Scientist: The target is adenosylmethionine decarboxylase from the Bacteroidota/Chlorobiota group: MMNKYSLIFEMCHCKKHNLYDNQLVEKLFTDMLKSSGFTVITTMKHDFEPQGLTFVAILSESHALVHSYPEENRLSIDIYTCSDPDKLENFIELATHEFEPEKYFFKVLDRNRLVDE

The starting nanobody, numbered sequentially along its chain, is: QVQLVESGGGSVQAGGSLRLSCAASGQTSSVKVYGWFRQAPGKEREGVAALRVLLELTYYADSVKGRFTVSLDNAKNTVYLQMNSLKPEDTALYYCAATLKIISKVLDVGDMGYWGQGTQVTVSA

Folding the sequences together gives this model.
């Protein structure tokens, strides 16, 4: 497996969805992963008090996770994949459409390039 | 609609360098991938280098890794191919290509939607 890509992705001030609803965030995140072309194997989560979620998906191609900050309408997302990076681009397009953030930021890291440099 | 115009081709001795330019116009904000392809006489067109615009990832054919560099100047909508340590086998007509689709294999000819007319690169021994 030659591909090793990491996505770091922040959606700030999301205008859509109640991010205090952890089950909704889990469902939307999982659905976006599947629609992006990832295969979800299993998941786990932690619900925070008074609010917020950490949700992790094990993918056939590695893993993905989301941290919610409902008080900021913010989602912090990490995806590591050994697949083609087109799935990451699909995910970014789906997520920004779904949550309508006022601002978003991302970086994609080619981890092979880090080792080879 | 995207229009692509290559420039910078020419003749050079082995070991030399050339920089190709590709000026893009039209729906350039919708371009997902820019690529450089080449076709030597009697051979099939092949992928040389490509760049995913949004992710800023670059790709190279094995035959050019370490010698060629693809880059994009978004402000000028211009894609470059810096070719160093040129070899006679790099002699070919070089094409700039683009697609508006998110594609898996960025060095495959069949997935590109727009093509330039090509610029000739000739490397003498």
């Amino acid at each position: 497996m030659m591909n090793k890509y990491s996505l770091i992705f922040e959606m700030c001030h999301c205008k859509k969805h109640n991010l205090y609803d952890n089950q909704l965030v889990e469902k939307l995140f999982t659905d976006m992963l599947k629609s992006s072309g990832f295969t979800v194997i299993t998941t786990m989560k932690h619900d925070f008090e008074p609010q917020g979620l950490t949700f992790v998906a094990i993918l056939s191609e590695s893993h993905a996770l989301v941290h919610s900050y409902p008080e900021e309408n913010r989602l912090s997302i990490d995806i590591y994949t050994c697949s083609d990076p087109d799935k990451l681009e699909n995910f970014i397009e789906l997520a920004t459409h779904e949550f309508e953030p006022e601002k978003y930021f991302f970086k994609v890291l080619d981890r092979n390039r880090l080792v080879d440099e | 609609q995207v229009q692509l115009v290559e420039s910078g081709g020419g003749s050079v001795q082995a070991g030399g360098s050339l920089r190709l330019s590709c000026a893009a116009s039209g729906q350039t904000s919708s371009v997902k991938v820019y690529g450089w392809f080449r076709q030597a006489p009697g051979k099939e067109r092949e992928g040389v280098a490509a760049l995913r615009v949004l992710l800023e990832l670059t790709y190279y054919a094995d035959s050019v890794k370490g010698r060629f560099t693809v880059s994009l100047d978004n402000a000028k909508n211009t894609v470059y191919l810096q070719m160093n340590s040129l070899k006679p086998e790099d002699t070919a007509l070089y094409y700039c290509a683009a697609t508006l689709k998110i594609i898996s294999k960025v060095l495959d000819v069949g997935d590109m939607g727009y093509w330039g007319q090509g610029t000739q690169v000739t490397v003498s021994a």

Colleague: Every structure and outcome here reflects a computed prediction of the interface rather than a laboratory measurement.

Scientist: Choose one label for R52K in the binder's CDR2: beneficial, detrimental, or neutral.

Colleague: Detrimental, by a large predicted margin. The binder's Arg52 rests against Pro85 and Asp86 on a target helix, whereas the lysine design has no reliable placement. Both side chains are positive, so charge alone seems insufficient. Arginine's flat guanidinium group may offer a fit that lysine's small amino tip cannot.

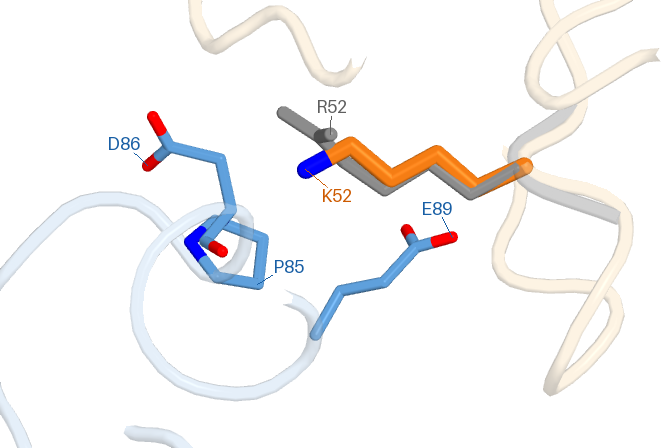
R52K is overlaid on the parent's pose, with the old side chain gray, the new one orange, and target Pro85, Asp86 and Glu89 blue. These views use one predicted model apiece and draw its polar contacts as dashes; the description keeps to bonds found in a majority of the models.

Scientist: Would you classify L55F, in the same loop, as affinity-enhancing, affinity-reducing, or neutral?

Colleague: Strongly affinity-reducing, in the prediction. The binder's Leu55 lies between the target's helical Pro85 and Glu89 and its strand residue Val108. With phenylalanine, the binding arrangement becomes uncertain. A rigid ring may be too bulky for that space between helix and strand.

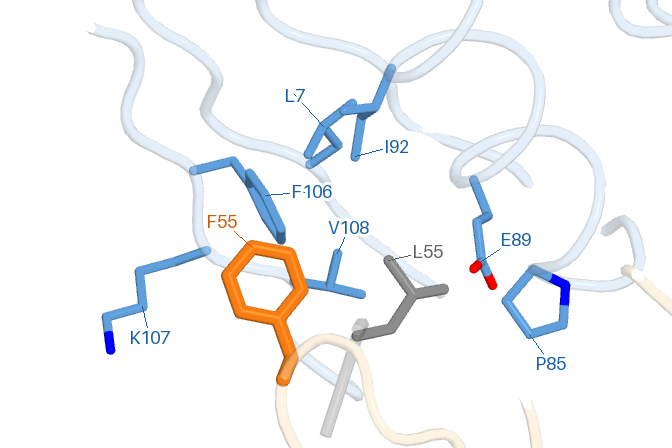
L55F is overlaid on the parent's pose among target residues including Pro85, Glu89, Phe106 and Val108.

Scientist: Is binding gained or reduced with I102T, in CDR3?

Colleague: Predicted binding is greatly reduced. The binder's Ile102 stretches along the target helix, touching Asp86, Glu89, Asn90 and Glu93. Threonine keeps only Asp86, and a new salt bridge from binder Lys32 to target Glu89 does not compensate. Even polar residues have carbon atoms to pack against, and the smaller, more polar threonine probably covers them poorly.

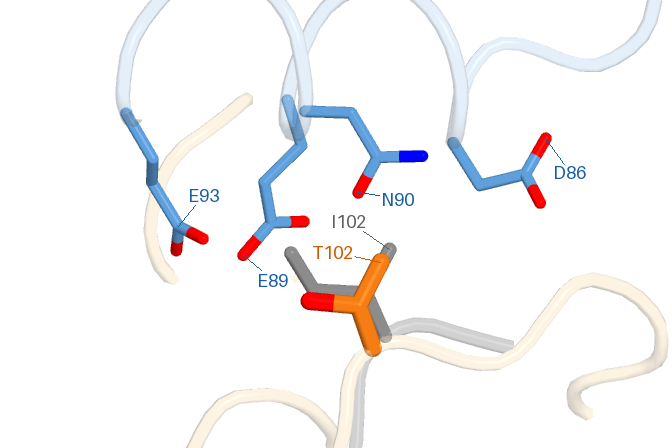
I102T is shown with target Asp86, Glu89, Asn90 and Glu93.

Scientist: Does the R52D design bind less well than its parent, the starting nanobody?

Colleague: Yes, it is predicted to bind far less well. Arginine's packing against target Pro85 and Asp86 gives way to a complex with no dependable geometry. Aspartate is much shorter and brings a negative charge toward the target's Asp86 and Glu89, so lost reach and repulsion are both plausible.

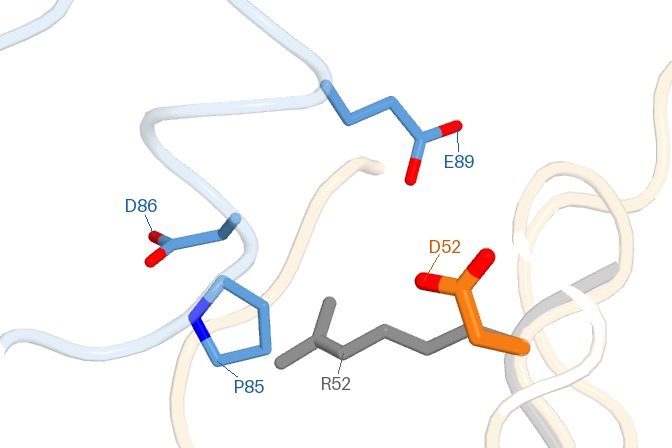
R52D is overlaid on the parent's pose beside target Pro85, Asp86 and Glu89.

Scientist: Would you expect L54F, in CDR2, to loosen the binder's hold?

Colleague: Yes, I would expect it to loosen considerably. The binder's Leu54 touches Glu89 on the target helix and Phe106 on a strand. Pairing two aromatic rings might sound attractive, but this design finds no convincing position on the target. The site may not accommodate a broad, stiff side chain.

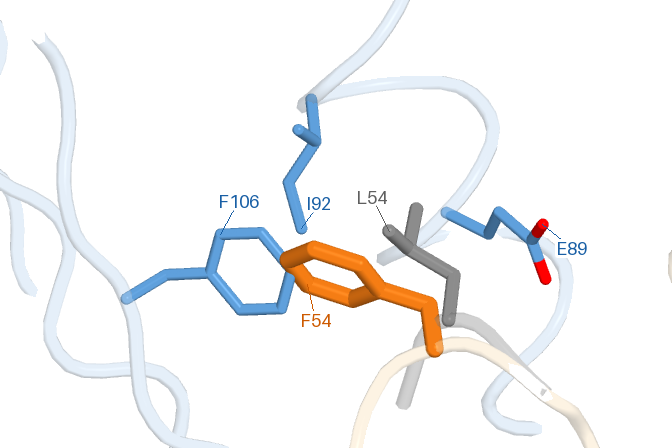
L54F is overlaid on the parent's pose near target Glu89, Ile92 and Phe106.

Scientist: Does R52W impair binding?

Colleague: Yes, predicted binding is severely impaired. Tryptophan could in principle stack on target Pro85, which arginine touches along with Asp86, yet no trustworthy complex emerges. A large, flat group appears insufficient too. The position may need arginine's combination of reach, shape and positive charge.

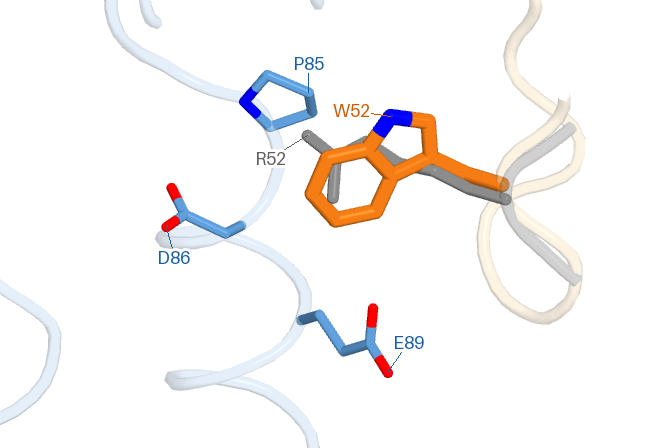
R52W is shown with target Pro85, Asp86 and Glu89.

Scientist: Is I102Q beneficial, detrimental, or neutral?

Colleague: It is predicted to be highly detrimental. Glutamine could offer hydrogen bonds to the target's Asp86, Glu89, Asn90 and Glu93, where isoleucine packs, but its placement is too uncertain to assign contacts. My inference is that nonpolar coverage of this helix is worth more than an amide that must shed water to bind.

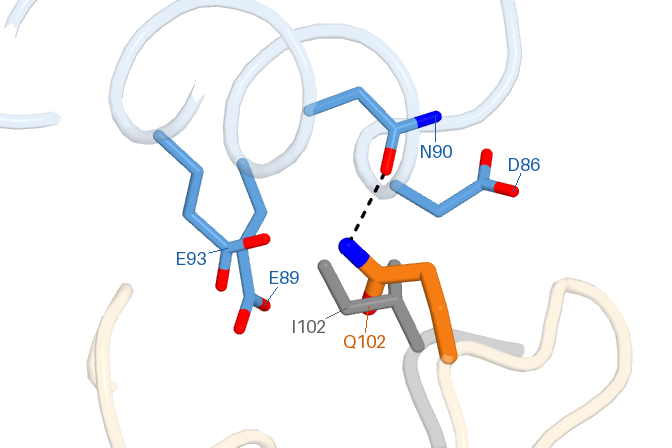
I102Q appears beside target Asp86, Glu89, Asn90 and Glu93.

Scientist: How would you classify S104G, in CDR3: affinity-enhancing, affinity-reducing, or neutral?

Colleague: Affinity-reducing, as modelled. The binder's Ser104 hydrogen-bonds to target Asp86, while glycine only grazes Asp84 and Asp86. Removing the hydroxyl takes away a good partner for a carboxylate, and glycine may also make the loop more mobile.

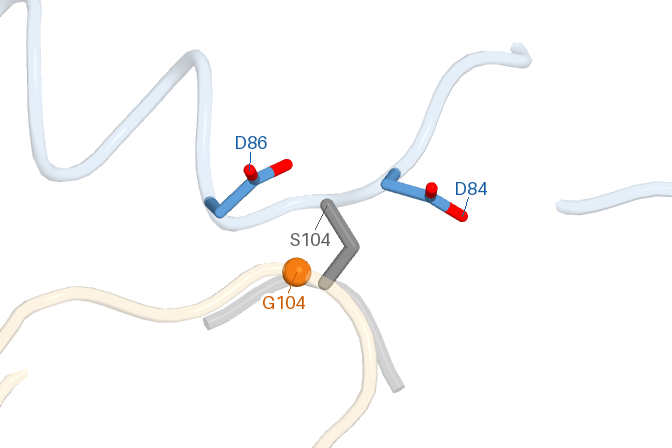
S104G is shown with target Asp84 and Asp86.

Scientist: With L54V, is binding gained or reduced?

Colleague: Sharply reduced, according to the prediction. Leucine reaches target Glu89 and Phe106, but the valine design has no well-defined binding mode. Valine is still hydrophobic, though shorter and branched next to the backbone, which suggests that reach and shape matter here as well.

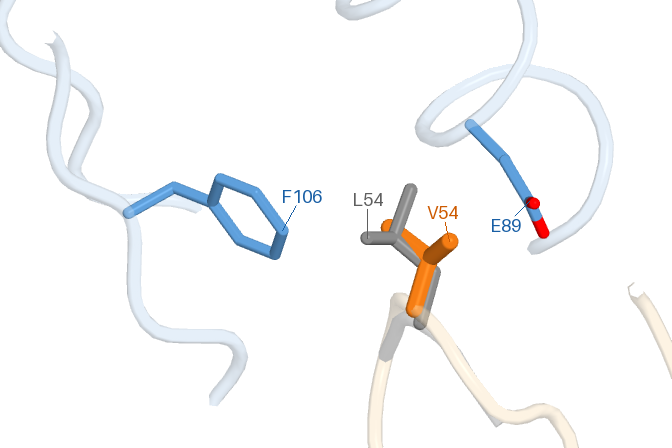
L54V is shown with target Glu89 and Phe106.

Scientist: Does the S104Y design bind less well than the parent?

Colleague: Yes, its computed binding is much weaker. Serine donates a hydrogen bond to target Asp86, whereas with tyrosine the binder cannot be placed with confidence. Tyrosine also has a hydroxyl, but carries it beyond a large ring that probably crowds this spot.

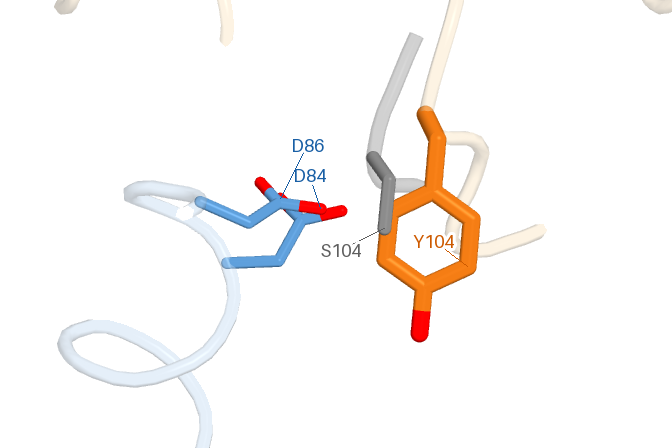
S104Y appears beside target Asp84 and Asp86.

Scientist: Would you expect I102K to loosen the hold on the target?

Colleague: Yes, the predicted hold loosens. Of isoleucine's packing along the helix, lysine retains the contact with target Glu89, while hydrogen-bonding to Asn90 and forming a salt bridge with Glu93. Elsewhere, binder Lys32 gains a salt bridge to target Glu89, binder Arg52 trades packing on target Asp86 for a salt bridge, and binder Ser104 gains a hydrogen bond to target Asp84.

Complementary charge may explain why the setback is smaller than with threonine or glutamine. Still, these polar contacts compete with water, and they apparently repay less than isoleucine's packing does.

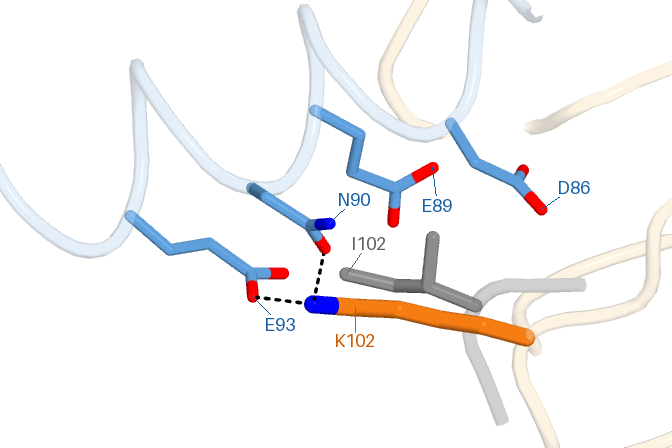
I102K is shown with target Asp86, Glu89, Asn90 and Glu93.

Scientist: Does Y59L, in CDR2, impair binding?

Colleague: No, it improves predicted binding, and this design becomes the parent. The binder's Tyr59 only brushes target Tyr5 and Pro85, and leucine makes no consistent contact with the target. The contacts therefore do not explain the gain. Removing the ring might help the loop settle, but that is speculation.

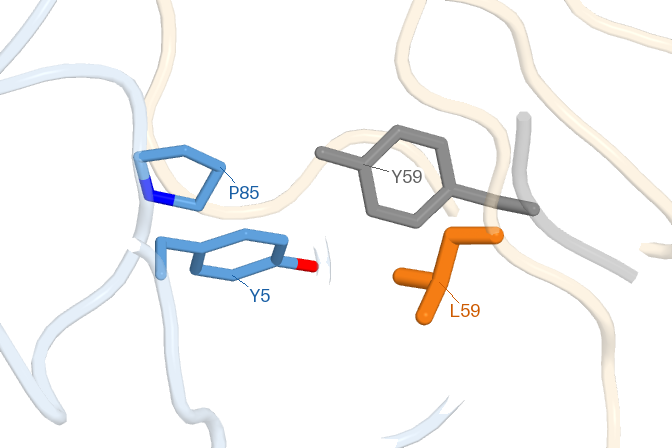
Y59L is shown with target Tyr5 and Pro85.

Scientist: With Leu59 in the parent, which label fits R52K: beneficial, detrimental, or neutral?

Colleague: Again strongly detrimental in the prediction. Arginine still lies against target Pro85 and Asp86, and lysine again leaves the complex unresolved. The preference for arginine holds with either tyrosine or leucine at binder position 59.

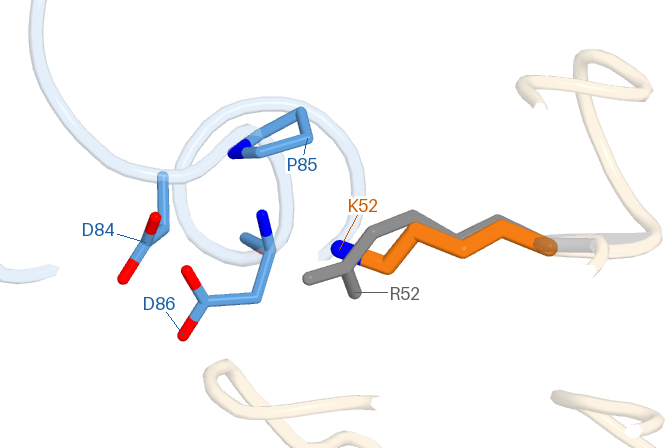
R52K is overlaid on the parent's pose near target Asp84, Pro85 and Asp86.

Scientist: Is L54M affinity-enhancing, affinity-reducing, or neutral?

Colleague: It is predicted to be affinity-enhancing, and it joins Y59L in the parent. Methionine keeps leucine's contacts with target Glu89 and Phe106 and extends to Ile92 and Glu93. The binder's Arg52 also gains a salt bridge with target Glu89, and binder Leu55 now touches target Phe106. A longer, unbranched, nonpolar chain seems able to follow the surface between helix and strand while letting its neighbors fit more closely.

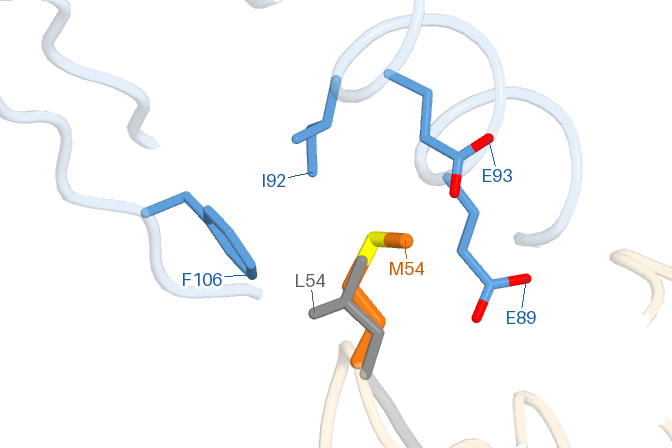
L54M is shown with target Glu89, Ile92, Glu93 and Phe106.

Scientist: From that parent, is binding gained or reduced with M54N?

Colleague: Modelled binding is heavily reduced. Asparagine hydrogen-bonds to target Glu89 but gives up methionine's packing there and on Ile92, Glu93 and Phe106. The binder also loses Arg52's salt bridge to target Glu89, Leu55's contact with target Phe106, and Thr58's backbone hydrogen bond to target Arg113. A short polar residue probably leaves the hydrophobic patch uncovered and unsettles the rest of CDR2.

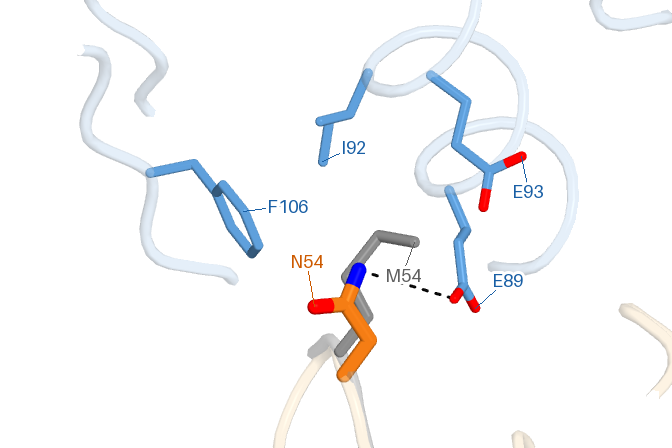
M54N appears beside target Glu89, Ile92, Glu93 and Phe106.

Scientist: Does the M54Y design bind less well than the parent?

Colleague: Yes, far less well by prediction. Tyrosine still contacts target Glu89, Ile92 and Phe106 and adds a hydrogen bond to the target's Tyr104, but no longer touches Glu93. Binder Arg52 loses its salt bridge to target Glu89, and binder Ile102 loses its packing on target Asn90. The ring may fit only by disturbing its neighbors, consistent with the phenylalanine result here.

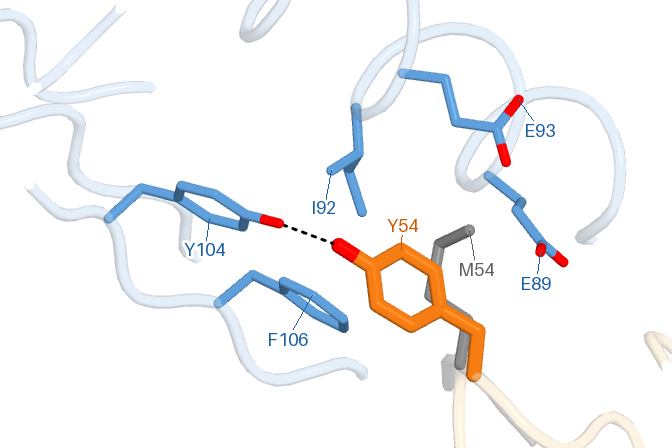
M54Y is shown with target Glu89, Ile92, Glu93, Tyr104 and Phe106.

Scientist: Would you expect M54R to loosen the binder's grip?

Colleague: Yes, the expected grip is much looser. Methionine touches target Glu89 and Glu93, which could attract arginine, but the new design has no credible docking arrangement. Methionine also covers target Ile92 and Phe106, and burying a charge against them is probably costly.

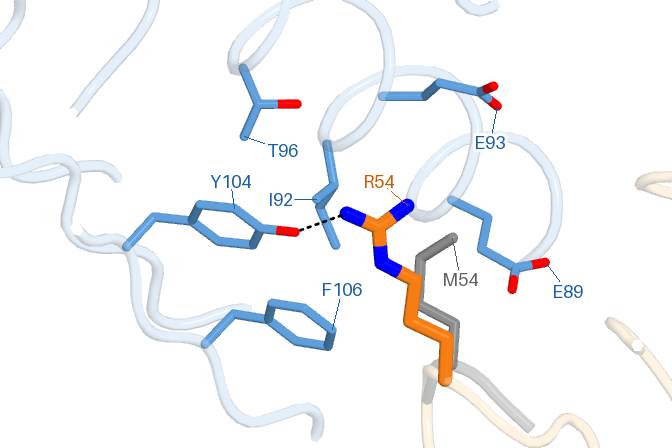
M54R appears among target residues including Glu89, Ile92, Glu93 and Phe106.

Scientist: Does M54K impair binding?

Colleague: Yes, predicted binding is greatly impaired. Methionine's contacts with target Glu89, Ile92, Glu93 and Phe106 give way to an uncertain complex. Lysine is also long, flexible and unbranched, so its charged tip is the likely problem.

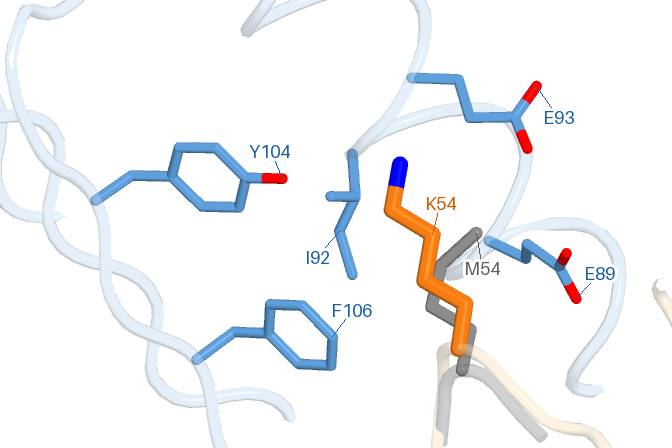
M54K is shown with target Glu89, Ile92, Glu93, Tyr104 and Phe106.

Scientist: Which design is best overall?

Colleague: The one carrying Y59L and L54M. It is predicted to bind far better than the starting nanobody, with a confidently modelled interface. Its sequence is: QVQLVESGGGSVQAGGSLRLSCAASGQTSSVKVYGWFRQAPGKEREGVAALRVMLELTLYADSVKGRFTVSLDNAKNTVYLQMNSLKPEDTALYYCAATLKIISKVLDVGDMGYWGQGTQVTVSA

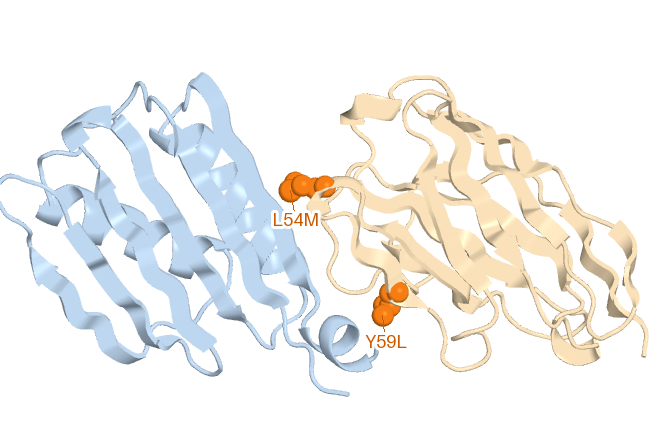
The whole final complex shows the target in pale blue and the binder in pale orange, with the L54M and Y59L side chains as orange spheres.

Scientist: What does this target want from a binder?

Colleague: The predictions favor nonpolar packing across the target's helix and neighboring strands. Binder position 54 does best with flexible methionine, reaching target Ile92 and Phe106. Beside it, binder Leu55 and Leu57 cover target Pro85 and Val108, while binder Ile102 lies along the helix from Asp86 to Glu93. Leucine is preferred to tyrosine at 59, for unclear reasons.

Around that packing, they favor partners for the target's acids: arginine at binder position 52, against target Pro85, Asp86 and Glu89, and a small serine at 104, which hydrogen-bonds to target Asp84 in the final design. Binder Lys32 and Lys105 form salt bridges with target Glu93 and Asp84 respectively, and binder Thr58 hydrogen-bonds to target Arg113, though no change tests these residues or Leu57.

The predictions argue against replacing Arg52, even with lysine, and against aromatic rings at 52, 54, 55 or 104. They also disfavor short or charged residues at 54, polar ones at 102, and glycine at 104. Acidic as this surface is, they favor keeping well-fitted nonpolar side chains over trading them for extra hydrogen bonds or salt bridges.